Interviewer: The target is a winged helix-turn-helix domain-containing protein from Nocardioides.

Target sequence: MHEVQGIRVDPVDRRVWVDGDEVAFSRKEFDLLHALIARAGQVVSREELMRDVWNTTFWTSSKTIDVHLGWIRRKLNDDSRRPHLITTLRGRGLRFETEAPVRAS

Starting minibinder: EPIPPAKLTLEEYVEILKELRKKFGKKYPISEEDFKIIYFLMVQDIKEDPEEYTYDTIRSMFEEYLIVFAKQ

A model of the two together, with the target as the first chain:
Amino acid sequence: MHEVQGIRVDPVDRRVWVDGDEVAFSRKEFDLLHALIARAGQVVSREELMRDVWNTTFWTSSKTIDVHLGWIRRKLNDDSRRPHLITTLRGRGLRFETEAPVRAS
Amino acid sequence: EPIPPAKLTLEEYVEILKELRKKFGKKYPISEEDFKIIYFLMVQDIKEDPEEYTYDTIRSMFEEYLIVFAKQ
């Protein structure tokens, strides 16, 4: 069980809650979210994500990560209300941020 | 006609993607090379959970790939 900034992920039952409301994730969406939140605060490289989520060490493009991240952000409200839950670090990878920001209202 | 959610043939899948490319092509132009890449990435995802993909989810998935690939 991982819980960071109101996002809760149960890797055994493959269930996700966003601020207490259960939200359905596809298999790839879940695997990507899980790979990031399980290592919250750490940078996870695109190579690691392709290996761990897409089960490949060779690929022509890692843009599938960006596609699935876009769907994840919408389901997590990251791009409208929590813009810094998942950070893209250019040239390094992705990071699920560990700190709960103080929300301005 | 709804497309069965499981076990599309390769030819059916290709025809769906060609049709979607025509519908979205002016809005999100992509190269033939990028289309082939999108095709391979989507096939990998669909093969892992074929019963979770309907025509509507495939359409939504393809449109998102077009958006990402158009933003080079």

Designer: Every structure and outcome here is a prediction, with no affinity measurement behind it.

Interviewer: Round 1 combines D49K, E52D, Y65L and F69H in the binder. What happens?

Designer: Predicted affinity falls, and no reliable binding pose emerges. In the starting design, loop residues D49 and E52 lie by the target's R27. On helix 3, Y65 hydrogen-bonds to target T64 and packs against V67, while F69 rests on target K63. Leucine cannot make that hydrogen bond, but the substitutions cannot be judged separately.

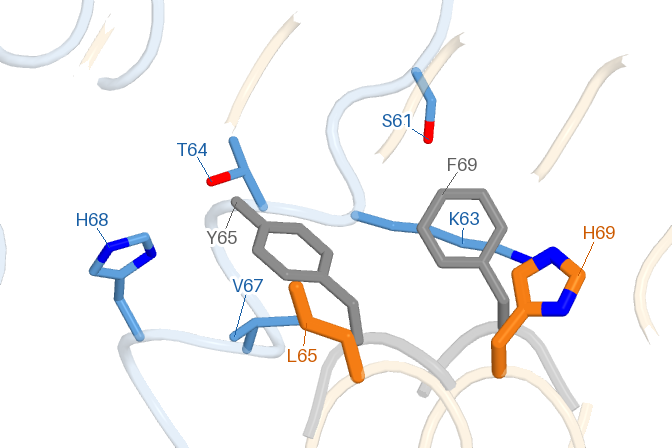
Y65L and F69H, overlaid on the earlier design's pose near target K63, T64 and V67, with old side chains gray, new ones orange and target residues blue. Dashes in these pictures mark polar contacts in a single prediction; the text follows the consensus of the predictions, so the two can differ.

Interviewer: What about F69A alone?

Designer: It is predicted to be damaging, leaving the pose uncertain. Alanine probably cannot cover the hydrocarbon stretch of the target's K63 as the phenyl ring does.

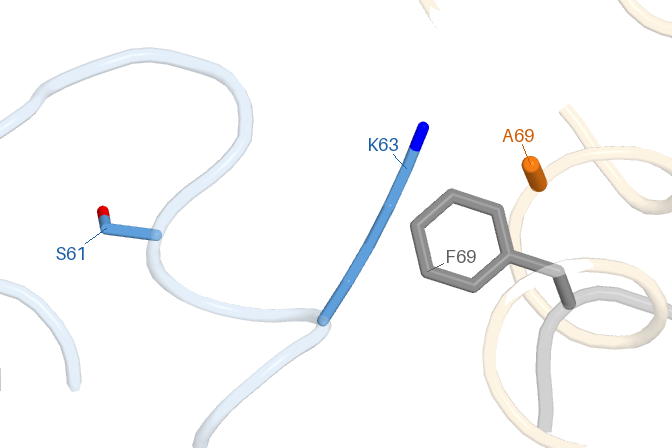
F69A beside target S61 and K63.

Interviewer: Round 3 tries D45W and E48L on helix 2.

Designer: The predicted effect is negative, with no dependable placement of the binder. D45 hydrogen-bonds to the target's W54 and H68, and E48 forms a salt bridge with its K28. Hydrophobic replacements plausibly suit these polar partners poorly.

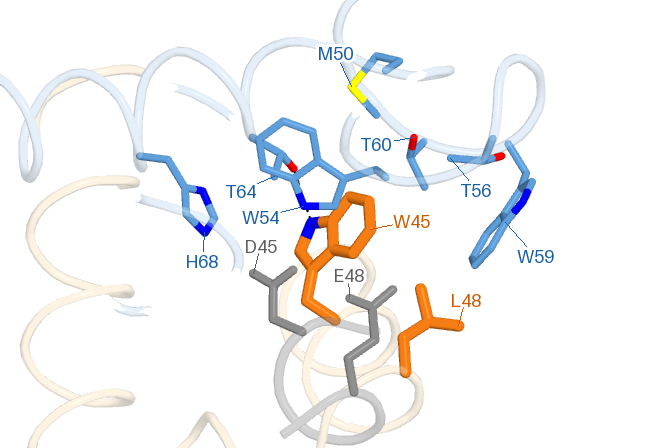
D45W and E48L, with target W54, T64 and H68.

Interviewer: And E48D with Y65I?

Designer: The pair is predicted to be deleterious, and its docking is unresolved. Aspartate keeps the charge that pairs with target K28, whereas isoleucine gives up the ring and the hydrogen bond to target T64. I suspect Y65I, though it is not isolated.

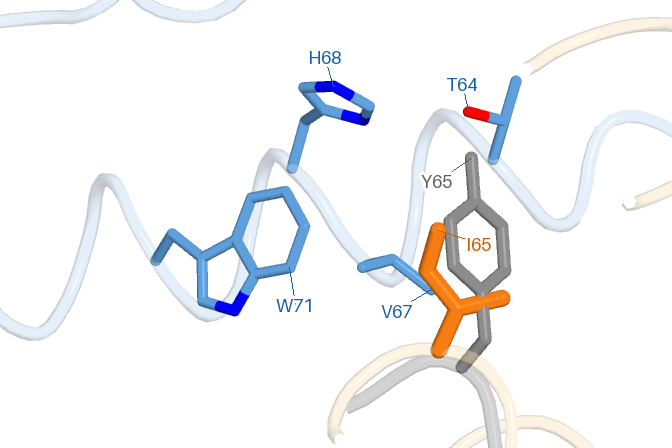
Y65I near target T64, V67 and H68.

Interviewer: Round 5 brings I37V and E52D.

Designer: Predicted affinity holds about level. On helix 2, I37 only grazes the target's T60 and S61, much as E52 grazes its S26 and R27. Neither shorter replacement keeps a lasting contact, but there seems little to lose. We keep the starting design as the baseline.

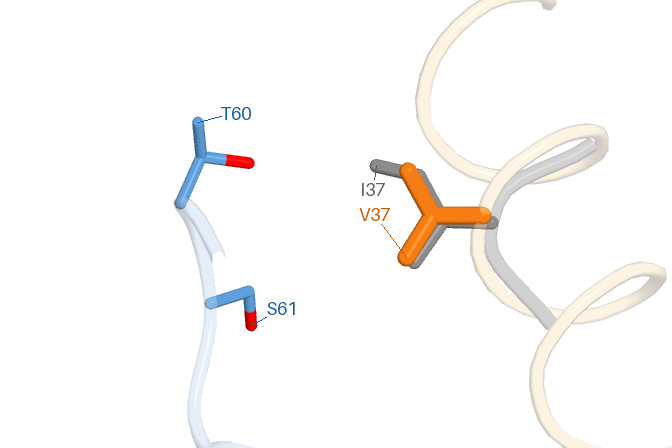
I37V next to target T60 and S61.

Interviewer: How do L41M, E48D, V68A and F69L fare together?

Designer: Predicted affinity drops, and the complex cannot be modelled with confidence. L41, on helix 2, ordinarily packs against target T64, while V68 and F69 on helix 3 cover target K63, with V68 also touching V67. Trimming both may weaken that patch, although any of the substitutions could contribute.

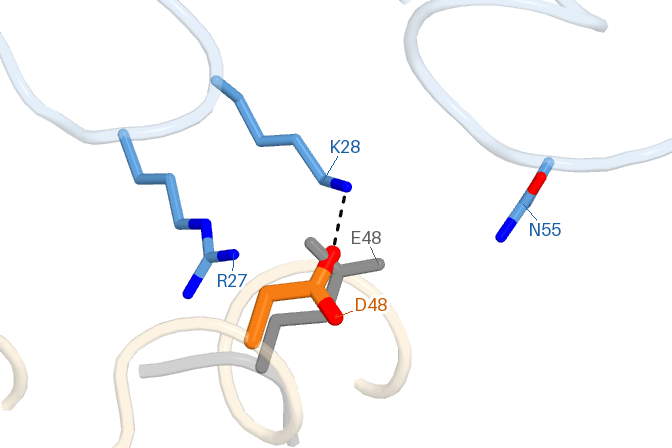
E48D near target R27 and K28.

Interviewer: Round 7 is L41Y, E48Y, D49R and E52W.

Designer: The set is predicted to be neutral. Y41 reaches beyond the target's T64 to M50 and W54, and hydrogen-bonds to the backbone of its S61. W52 settles against target F25 and S26. However, Y48 trades the K28 salt bridge for packing on target R27, which binder residue 49 no longer holds. Gains and losses may cancel, and none of it is carried forward.

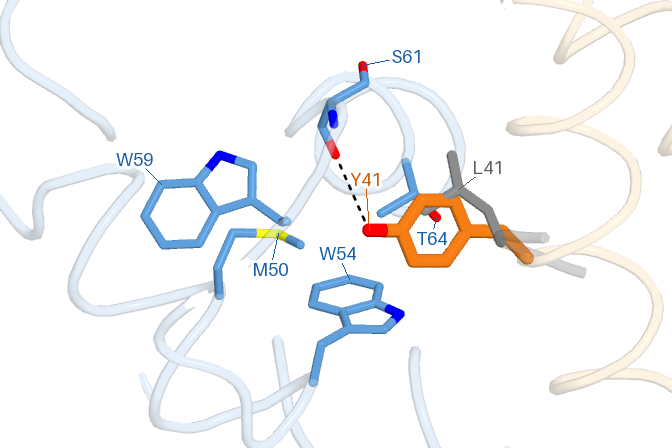
L41Y among target M50, W54, S61 and T64.

Interviewer: What does E48Q do by itself?

Designer: It is predicted to be tolerated, without improving on the baseline. The salt bridge to target K28 becomes a hydrogen bond, and the binder's E52 now leans on target S26. A neutral polar partner apparently serves that lysine about as well.

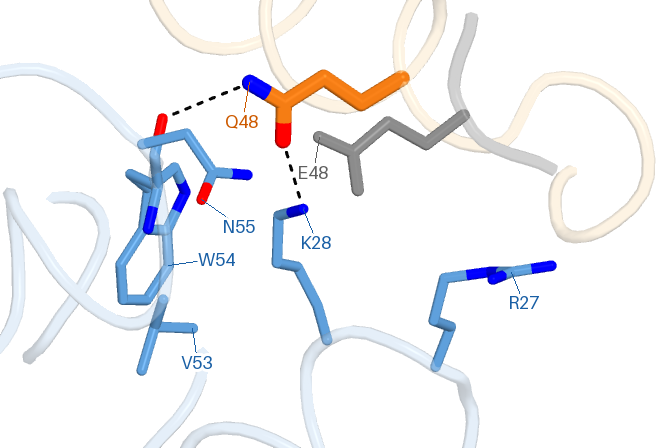
E48Q beside target R27 and K28.

Interviewer: Round 9 makes I37L, S60T, Y65W and V68I.

Designer: The predicted effect is negative, and no convincing pose forms. The binder's I37 is peripheral, and its S60, on helix 3, has no persistent contact. Y65 and V68, though, both sit against target V67. Enlarging them might crowd that helix, but this is only a guess.

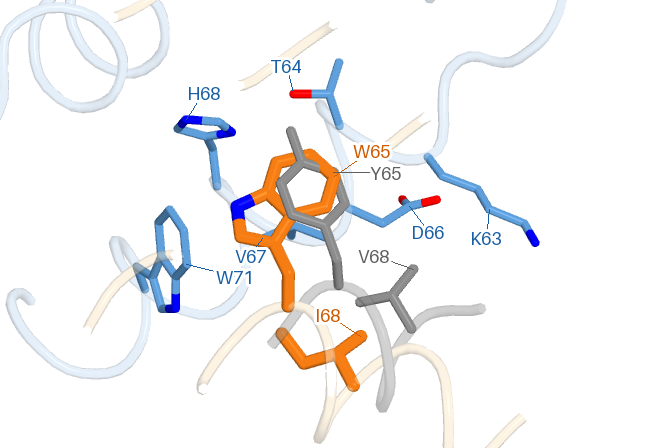
Y65W and V68I facing target K63, T64 and V67.

Interviewer: And D45V alone?

Designer: Predicted affinity falls, with the binder's position left in doubt. Valine cannot replace aspartate's hydrogen bonds to the target's W54 and H68. Since nothing else changes, this suggests that binder position 45 needs a polar side chain.

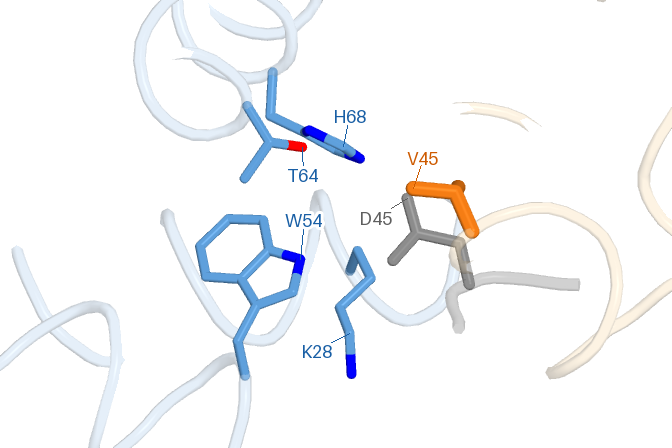
D45V near target W54 and H68.

Interviewer: Round 11 combines L41I, E52R, M61G and E64L.

Designer: They are predicted to be damaging, and yield no trustworthy pose. On helix 3 of the baseline, M61 and E64 pack against the target's W71, and E64 forms a salt bridge with its R74. Leucine removes that charge, and glycine tends to loosen helices. The changes beside target T64 and R27 could also matter.

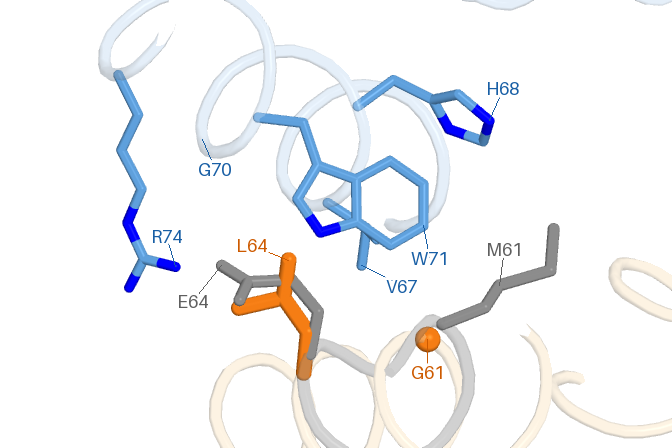
E64L and M61G near target V67, W71 and R74.

Interviewer: What about E48D paired with Y65H?

Designer: Predicted affinity rises, and this becomes the baseline. D48 keeps the salt bridge to target K28 and adds packing and a backbone hydrogen bond with R27. H65 preserves tyrosine's hydrogen bond to target T64 and its packing on T64 and V67. The binder's E64 also gains a hydrogen bond to target W71. E48D appears in the setbacks of rounds 4 and 6, so its companions evidently matter, and neither substitution earns sole credit here.

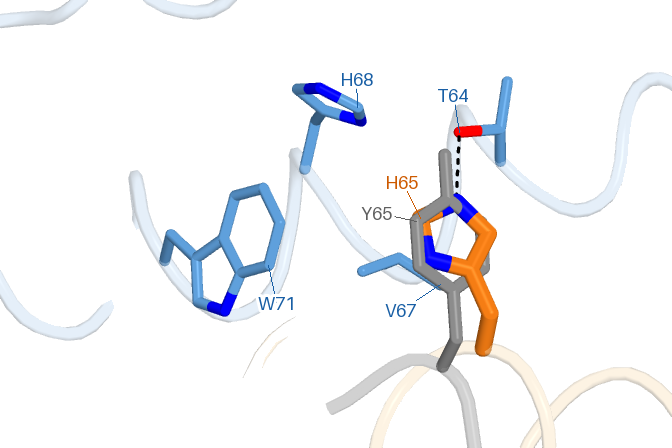
Y65H beside target T64, V67 and W71.

Interviewer: Round 13 adds L41F and E64D.

Designer: The pair is predicted to be advantageous, so both go forward. F41 extends leucine's contact with target T64 to M50 and W54, a hydrophobic patch that should suit a ring. Tyrosine reaches it too in round 7, where other substitutions may mask a benefit. D64 retains the hydrogen bond and packing with target W71.

The binder's H65 gains packing on W71 but loses its hydrogen bond to target T64, while its F40 and D45 release target T60 and K28, respectively. The wider packing at 41 is a plausible explanation, but is not tested alone.

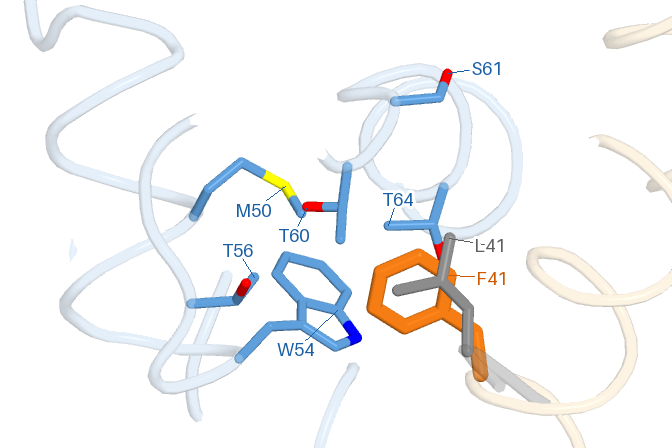
L41F with target M50, W54 and T64.

Interviewer: What follows from M61A?

Designer: The predicted effect is positive, and alanine joins the baseline. It still packs on the target's W71, and the binder's D49 picks up contact with target S26. Perhaps a compact, helix-favoring residue seats more easily against the tryptophan, though the contacts alone hardly explain the gain.

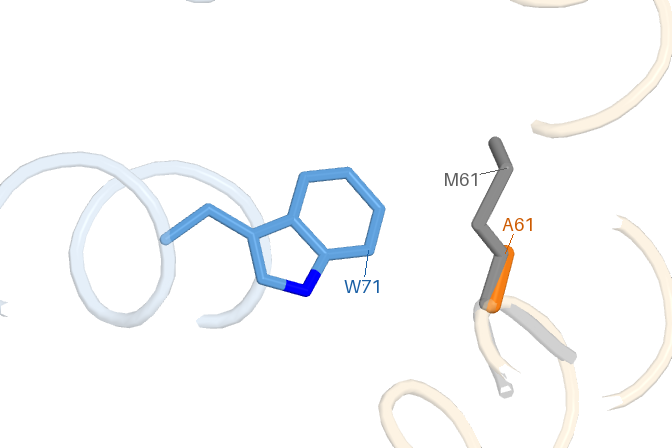
M61A against target W71.

Interviewer: Round 15 tries F41Q and D45E.

Designer: Predicted affinity falls sharply. Q41 hydrogen-bonds to target W54 and still touches T64, but the packing on M50 and W54 disappears. E45 keeps the bond to target H68 and adds contact with K28. Elsewhere, the binder's F40 meets target W59, and its D49 forms a salt bridge with R27. These additions probably cannot repay the lost ring, although D45E may share the blame.

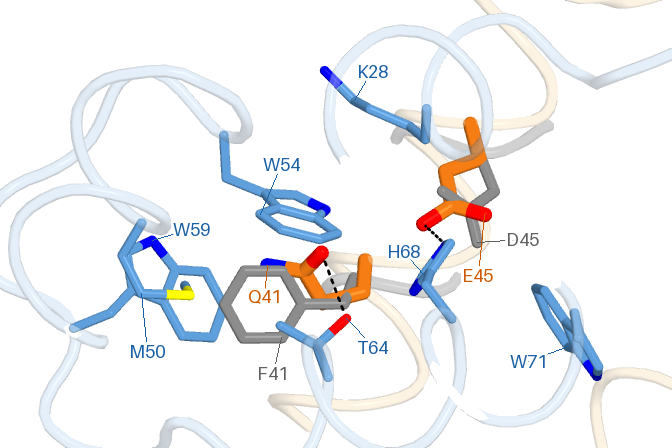
F41Q and D45E among target K28, M50, W54 and H68.

Interviewer: And A6E, L8F, E15I and I37E?

Designer: Together they are predicted to be beneficial, and all enter the baseline. Where I37 packs on the target's S61, E37 hydrogen-bonds to W59 and S62 and lies against W59. The binder's F40 also gains packing on that tryptophan. Binder loop positions 6 and 8, and position 15 on helix 1, make no sustained target contact before or after. That points toward I37E, but the others could act through the fold.

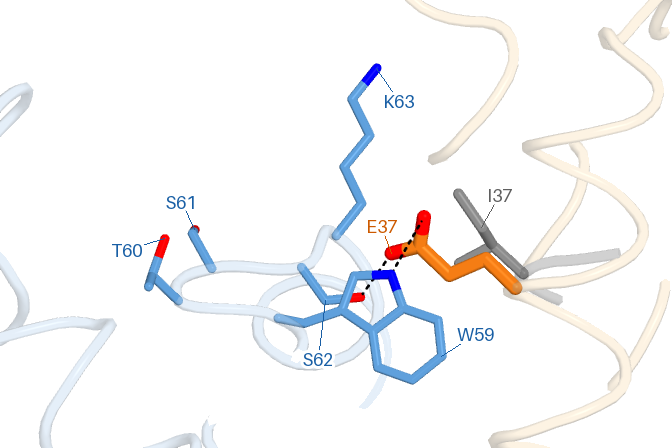
I37E by target W59, S61 and S62.

Interviewer: Round 17 is E37D with D45N.

Designer: This is predicted to be deleterious. D37 loses the bonds to target W59 and S62, instead touching T60 and hydrogen-bonding to the S61 backbone. The binder's F40 loses W59 too, while its F69 gains target S61. N45 still bonds to target H68, but without a charge. Glutamate's extra reach may matter, though the two effects cannot be separated.

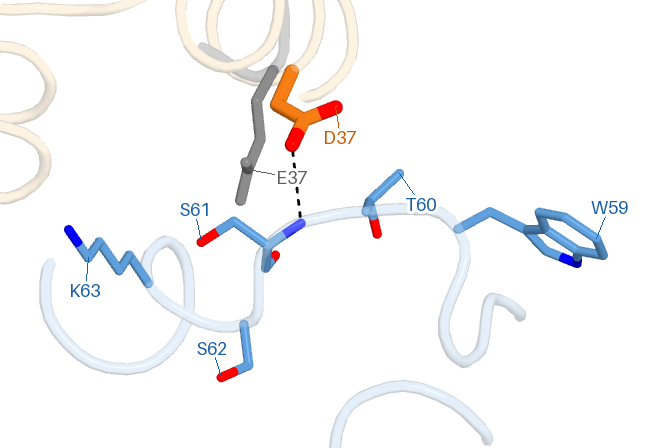
E37D near target W59, T60, S61 and S62.

Interviewer: What about P5D?

Designer: Predicted affinity is essentially unchanged. Neither residue at this binder loop position has a stable contact with the target, and the baseline keeps proline.

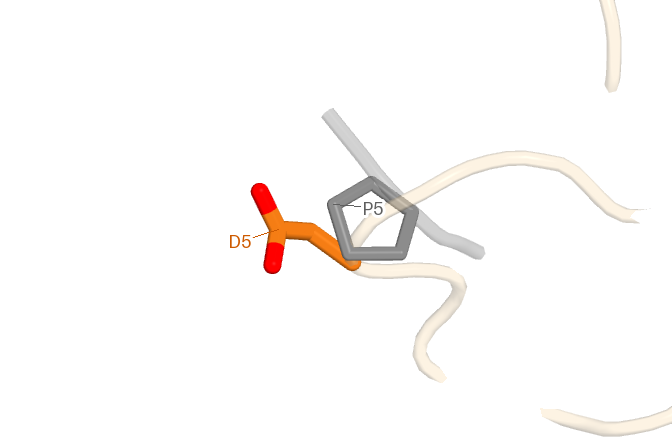
P5D, with no target residue close enough to be drawn.

Interviewer: Which design comes out best overall?

Designer: The one from round 16, carrying A6E, L8F, E15I, I37E, L41F, E48D, M61A, E64D and Y65H. Its predicted affinity is far above the starting design's, and its interface is modelled with confidence.

Final sequence: EPIPPEKFTLEEYVIILKELRKKFGKKYPISEEDFKEIYFFMVQDIKDDPEEYTYDTIRSAFEDHLIVFAKQ

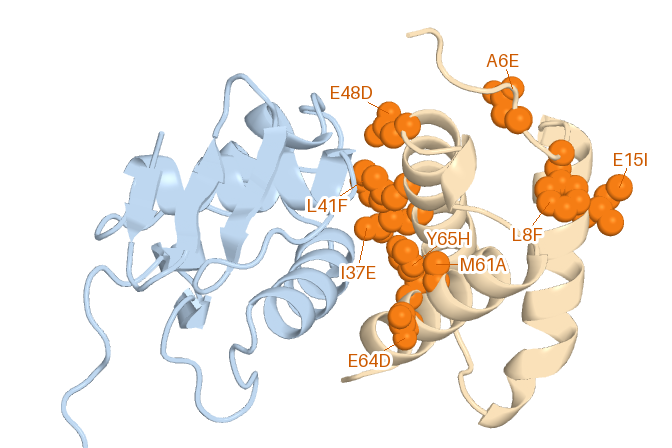
The final complex, with the target pale blue, the binder pale orange and side chains that differ from the start as orange spheres.

Interviewer: So what does this target want from a binder?

Designer: On helix 2, the predictions favor phenylalanine at 41, packed against the target's M50, W54, W59, S62 and T64. Around it, they favor E37 bonding to target W59 and S62, F40 covering W59, and D45 bonding to target H68. D48 pairs with target K28, though a neutral polar residue can serve there, and loop residue D49 meets target S26 and R27.

On helix 3, they favor a small alanine at 61 against target W71, an acid at 64 for target W71 and R74, and a compact polar ring at 65 over target V67 and W71. The binder's V68 and F69 provide hydrophobic cover for target K63.

The clearest things to avoid are valine at 45 and alanine at 69, each predicted to be damaging alone. Less certainly, because they come in combinations, the predictions disfavor glutamine at 41, shortening E37, other replacements for D45, and aliphatic residues or tryptophan at 65.